The surface this nanobody covers is part helix and part strand, with a loop alongside, and it mixes hydrophobic side chains with charged ones. It belongs to probable N-acetyltransferase 14 from Bacteroidota. Every structure here is computed, and every verdict on binding comes from those models, with nothing measured.

The target: MKHKPVIRKVRSEAERKICAKLMAGSDPWITLGITNEMILRTLKDPLHETFIVLIDDQIVGTFVLQEKGAFTGYLKSIAVKKEWQGHNLGELMMAFIEERFFSSGTNVFLCVSSFNKKAQKFYKKLGYQEVGVLTDYVAKGYDEILMRKTKGPVLKK

The starting nanobody: QVQLQESGGGLVQAGGSLRLSCAASGTIISIYLMGWYRQAPGKERELVASIIRSGLALYADSVKGRFTISRDNAKNTVYLQMNSLKPEDTAVYYCAVWGRLRSDPGPVYLYWGQGTQVTVSS

Predicted complex (target, then binder):
């Protein structure tokens, strides 16, 4: 019996392993040389919340949120299974992420690799603006573009 | 719990227009994405168009320029304006809504309508 499609938090180590495998088999992780084991370690960090999109009882998408840190409201990772790209799952996940982060704060931050022009255009369409460039941040020879969507200052008047 | 009421389907000649609507009702707290899928006989269900709360829309290449999706957030209603209809647009059209019934961090589910038939004669 197949369960209704759902977005929810990951519930098991088995699910974390599937998320890590999905990311490790995708760009930008392949290009940046980020291994399955490195990703799995980050998914176990208690500061990170991992979510999954389940369709036909398969994990077809995943994203990792870091709510607290130097940047309040940080999207650490997002991936969609290749055969499910173009099904509006990215927009769906971003809508969920934004509702969550804007309910408790005024910003959503993310990094996108400088070589990933398609993702940069996607975030711009959603109202994200480039804040800066982190040169050689993840790996030598590769830059990360820090982007932000904002509803205003952190301090309320 | 959640009811999706579709309307606006029917028979139309090629080159004609139809407007589909789908109202979501029940105990839904948040709606993240509303959209239309279609399924022709012997084919898999495919995305036609979807729209997030802000109004950003995505369209299948086969309908781009002919179909327009819109939503009324106050009424939890999504619309599909279908112009310049072709026989290959013939299908059952399904409303789809990704929404949450419970306070955060409750799960977000996909809800489907029953479908409405669109038939385009040549």

Numbering runs sequentially along each chain, without an antibody scheme. Mutations are always in the binder, and each round is compared with the parent, the best design so far.

## Round 1: I52V and R100F

We begin with I52V in CDR2 and R100F in CDR3, and the modelled interface deteriorates sharply. In the parent, I52 rests against target E91, and binder R100 forms a salt bridge with target E99. Valine shortens the first side chain and phenylalanine removes the charge of the second. The variant cannot be placed reliably, and this round cannot divide the blame.

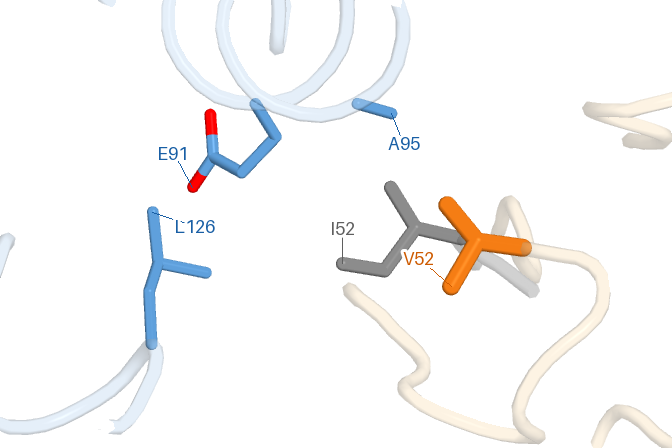
I52V near target E91, A95 and L126, with the old side chain gray, the new one orange and target residues blue. Each close-up shows one of several predicted models, with close polar atoms joined by dashes; the description keeps to bonds found in a majority of the models.

## Round 2: L56V, A57T and L58Y

Together, the CDR2 mutations L56V, A57T and L58Y come out ahead in the prediction. V56 keeps leucine's contacts with target K125 and L126. T57 gains a backbone hydrogen bond to K125, where alanine had no lasting contact. Y58 gives up leucine's contact with target N88 and just brushes G86. The hydrogen bond may help, but no mutation is isolated, and all three enter the parent.

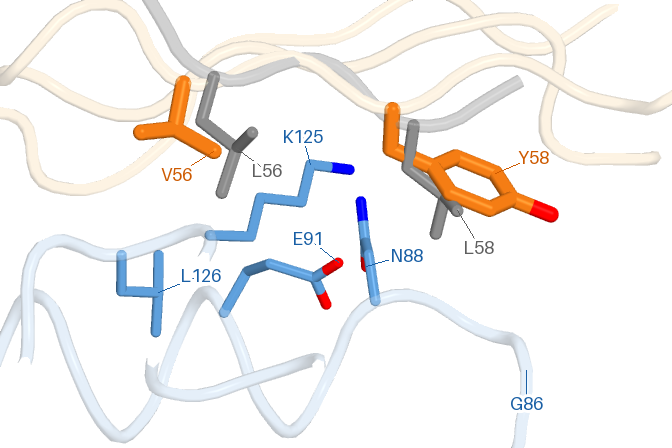
L56V and L58Y with target G86, N88, E91, K125 and L126.

## Round 3: P105E and Y111E

P105E and Y111E, both in CDR3, make a far poorer predicted binder. E111 turns a glancing contact with target K4 into a salt bridge, while E105 loses proline's faint contact with the target's R100. The binder shifts, gaining contacts through L47 and Y58, but S30 and Y32 lose their hydrogen bonds to target E99, and Y32 leaves A95. Those losses seem to outweigh the new charge pair.

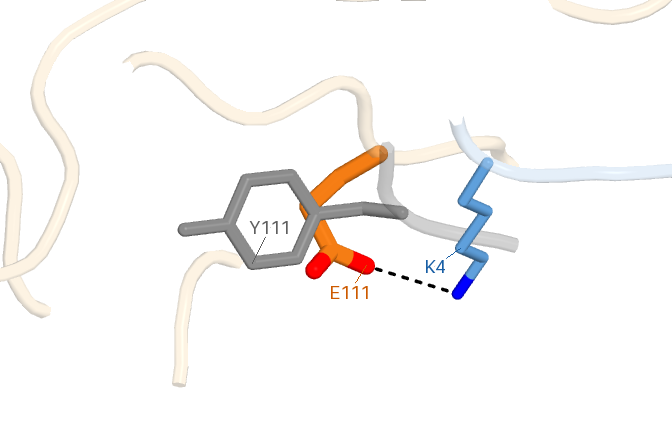
Y111E beside target K4.

## Round 4: V108Y, Y109R and L110Y

With V108Y, Y109R and L110Y in CDR3, the design underperforms badly in silico. The parent's V108 and L110 make backbone-to-backbone hydrogen bonds with target I7 and P5. V108 also lies against F96, and Y109 against K4 and V6. The variant has no dependable placement. Perhaps the bulkier side chains keep the two backbones from meeting.

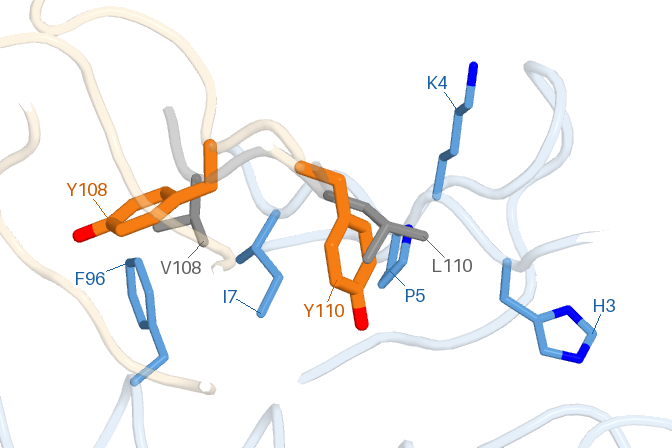
L110Y and V108Y with target H3, K4, P5, I7 and F96.

## Round 5: L33Y

L33Y in CDR1 is expected to hurt greatly. Leucine nestles against target N88 and L92, whereas the tyrosine variant finds no trustworthy binding position. The ring may be too large for this spot.

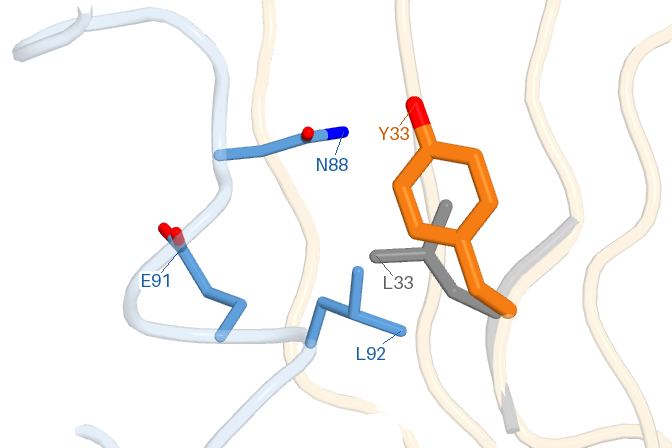
L33Y, laid onto the parent's pose, with target N88, E91 and L92.

## Round 6: L33S

L33S falls far behind in the prediction, again with no reliable placement. Serine is small and polar, and probably cannot cover target L92 as leucine does. Taken with the tyrosine result, this suggests a site suited to a medium-sized hydrophobic side chain.

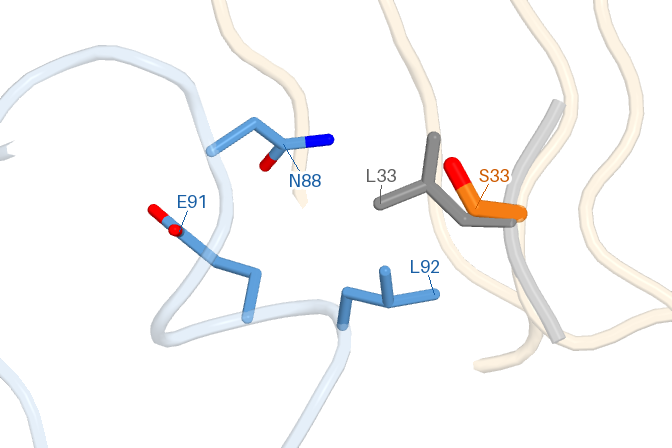
L33S with target N88, E91 and L92.

## Round 7: R100F

Under R100F alone, the modelled interface deteriorates severely. Phenylalanine cannot reproduce arginine's salt bridge to target E99, and the binder's position becomes uncertain. This mutation could account for round 1 by itself, which leaves the effect of I52V unknown.

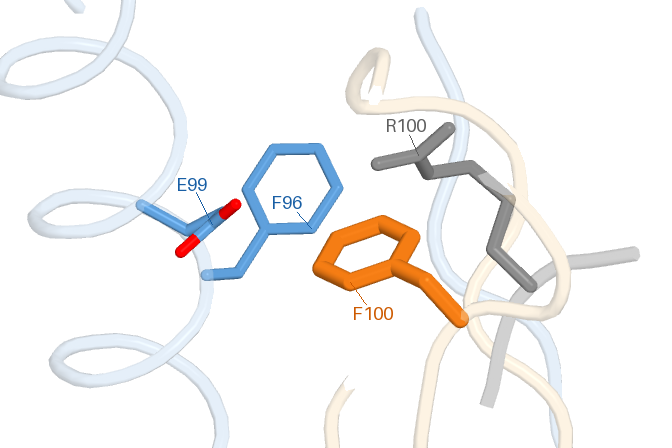
R100F near target F96 and E99.

## Round 8: V56L and W98Y

Pairing V56L in CDR2 with W98Y in CDR3 gives a much poorer predicted binder, with no convincing pose. The parent's W98 spans target P5, V6, I7 and L92, linking the strand region to the helix, and tyrosine offers a smaller ring. Since leucine at 56 already contacted target K125 and L126 in the starting design, W98Y is the likelier culprit, though it is not tested alone.

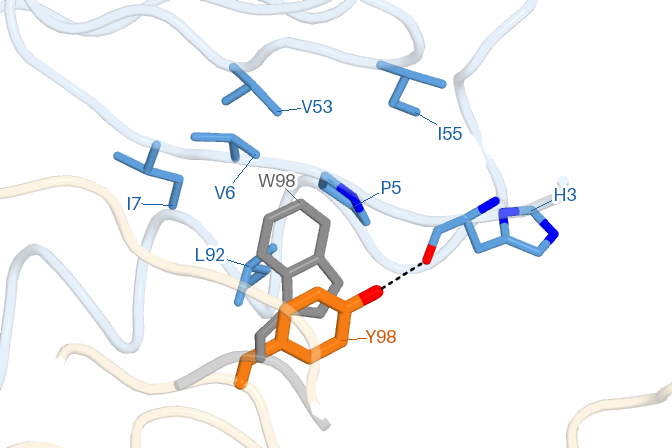
W98Y with target H3, P5, V6, I7, V53, I55 and L92.

## Round 9: Y32H and L33V

The CDR1 pair Y32H and L33V underperforms by a wide margin in silico. Y32 covers target A95, F96 and E99 and hydrogen-bonds to E99; histidine retains only a contact with E99. V33 meets A95 in place of N88 and L92. Binder S30, L47 and I52 also lose contacts, and the binder's R100 ends up near the target's own R100, positive against positive. The pair appears to unseat the binder from the helix.

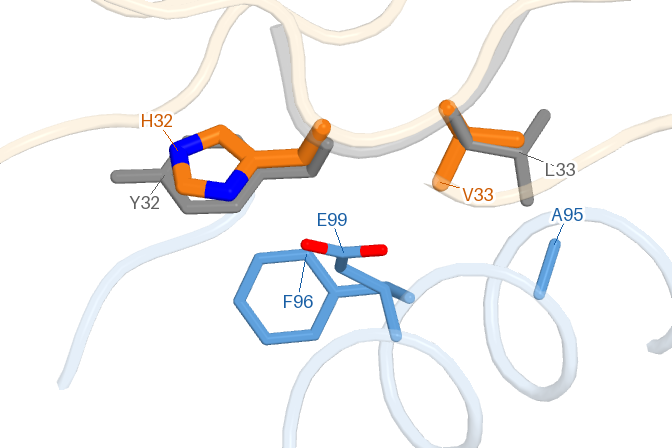
Y32H and L33V, with the old binder laid onto the new pose, near target A95, F96 and E99.

## Round 10: P107A

P107A in CDR3 is expected to hurt. Proline only skims target V6, I7 and R8, and alanine similarly skims P5, I7, R8 and F96, so the contacts explain little. Proline's rigidity may help shape the stretch that pairs with the target's backbone.

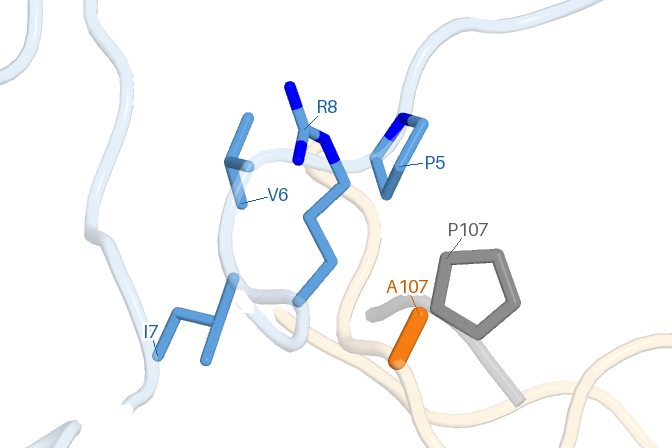
P107A with target P5, V6, I7 and R8.

## Round 11: I52L

I52L in CDR2 comes out behind in the prediction. Isoleucine touches both target E91 and A95, while leucine keeps only E91. The two are the same size, so the position of the branch probably matters for fitting this helix.

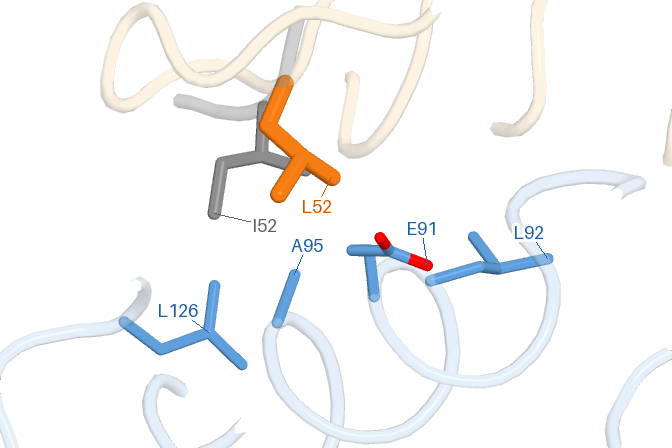
I52L with target E91, L92, A95 and L126.

## Round 12: S30R and P107A

Combining S30R in CDR1 with P107A yields a poorer predicted binder. Serine's hydrogen bond to target E99 gives way to an arginine that leans on E99 without a salt bridge, and binder R53 loses its own bridge to that residue. A107 grazes the same target strand as proline. P107A was unfavorable alone, so we cannot yet judge S30R.

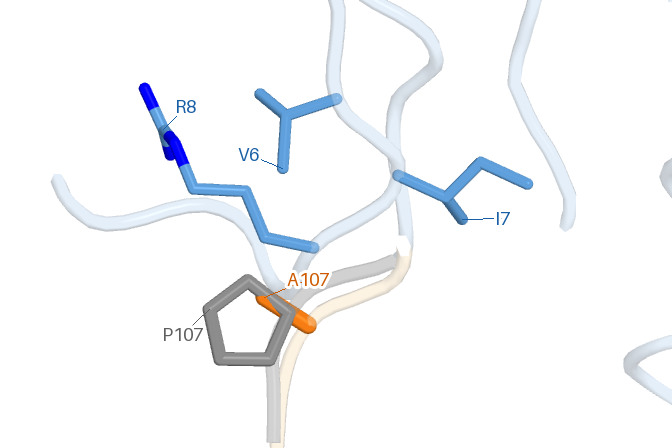
P107A beside target V6, I7 and R8.

## Round 13: S30R and S103D

S30R with the CDR3 mutation S103D outperforms the parent in silico. Where serine made a hydrogen bond, R30 now lies against target E99 and forms a salt bridge with it, while binder R53 and R100 lose theirs. Position 103 has no persistent target contact before or after. Both mutations are carried forward.

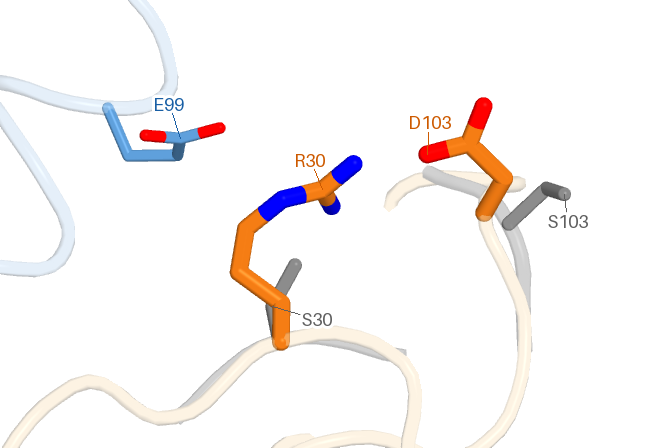
S30R and S103D, with target E99.

## Round 14: R30S

The reversion R30S, with D103 left in place, is expected to hurt. Serine recovers its hydrogen bond to target E99, and binder R100 regains its salt bridge, yet these apparently fall short of R30's combined packing and charge pairing. This isolates a predicted benefit for arginine at 30, so it stays.

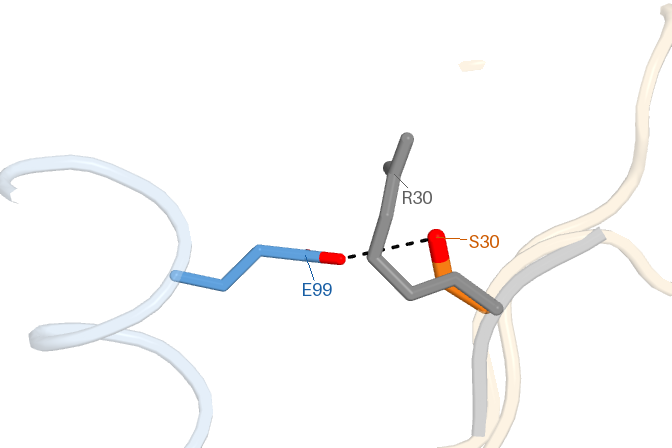
R30S beside target E99.

## Round 15: R100H

With R100H, the modelled interface deteriorates. In this parent, binder R100 merely brushes target F96; histidine makes no lasting contact, and binder R53 picks up a salt bridge to E99. So small a contact change hardly explains the result. As with phenylalanine, losing a long, positive side chain near E99 may be the cost.

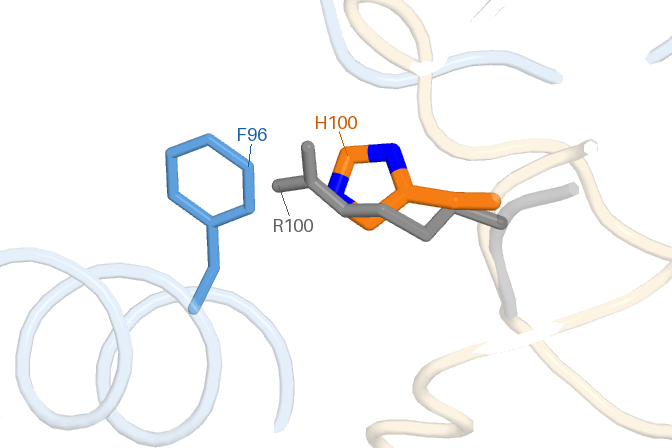
R100H near target F96.

## Round 16: Y32L

Y32L in CDR1 makes a better predicted binder and is kept. Leucine preserves tyrosine's contacts with target A95, F96 and E99, and in this parent the tyrosine has no hydrogen bond to lose. Binder R100 now settles against E99 and restores its salt bridge, alongside that of R30. Plausibly, leucine still covers the hydrophobic patch while leaving more room for the arginine.

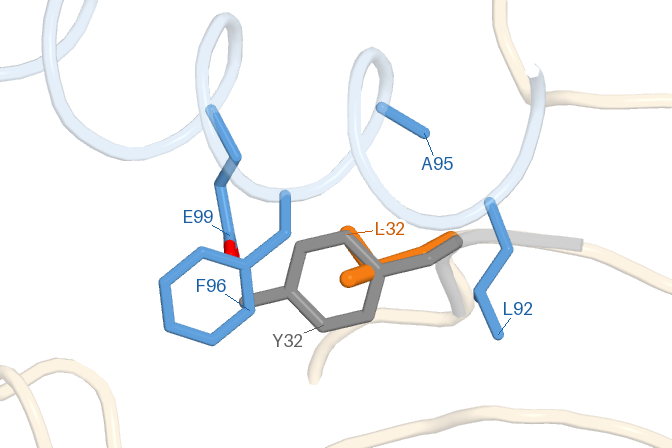
Y32L with target L92, A95, F96 and E99.

## What the target wants

The round 16 design is the best overall, a far better predicted binder than the start, with a confidently modelled interface. It carries S30R, Y32L, L56V, A57T, L58Y and S103D.

Its sequence: QVQLQESGGGLVQAGGSLRLSCAASGTIIRILLMGWYRQAPGKERELVASIIRSGVTYYADSVKGRFTISRDNAKNTVYLQMNSLKPEDTAVYYCAVWGRLRDDPGPVYLYWGQGTQVTVSS

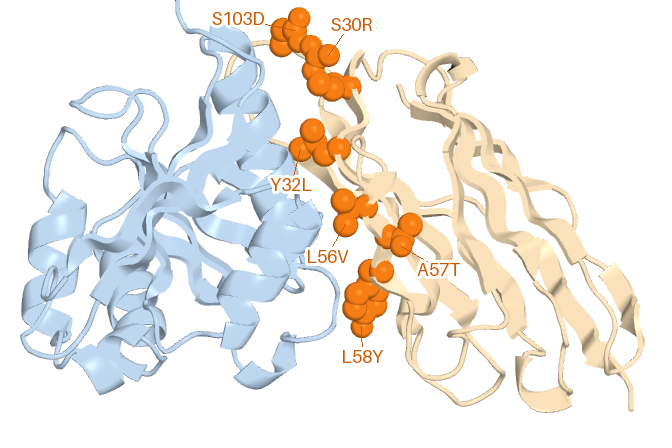
The final complex, with the target pale blue, the binder pale orange and side chains that differ from the start as orange spheres.

On the helix, the predictions favor arginines at binder positions 30 and 100 to meet target E99. Beside them they favor aliphatic side chains: L32 over target A95 and F96, L33 on L92, and I52 against E91 and A95.

Along the strand, they favor keeping P107 and the run from V108 to Y111, which pairs with the backbone of target I7 and P5, with the large ring of W98 reaching across to L92. In CDR2, V56, T57 and Y58 are favored as a set, engaging target K125, L126, G86 and N88. Much of the evidence for these two regions comes from combined mutations, and D103 has no demonstrated role.

The predictions argue against tyrosine or serine at 33, leucine at 52, phenylalanine or histidine at 100, alanine at 107, and wholesale replacement of the backbone-pairing stretch. They also caution against gaining a salt bridge at the edge while loosening the hold on the helix around target E99.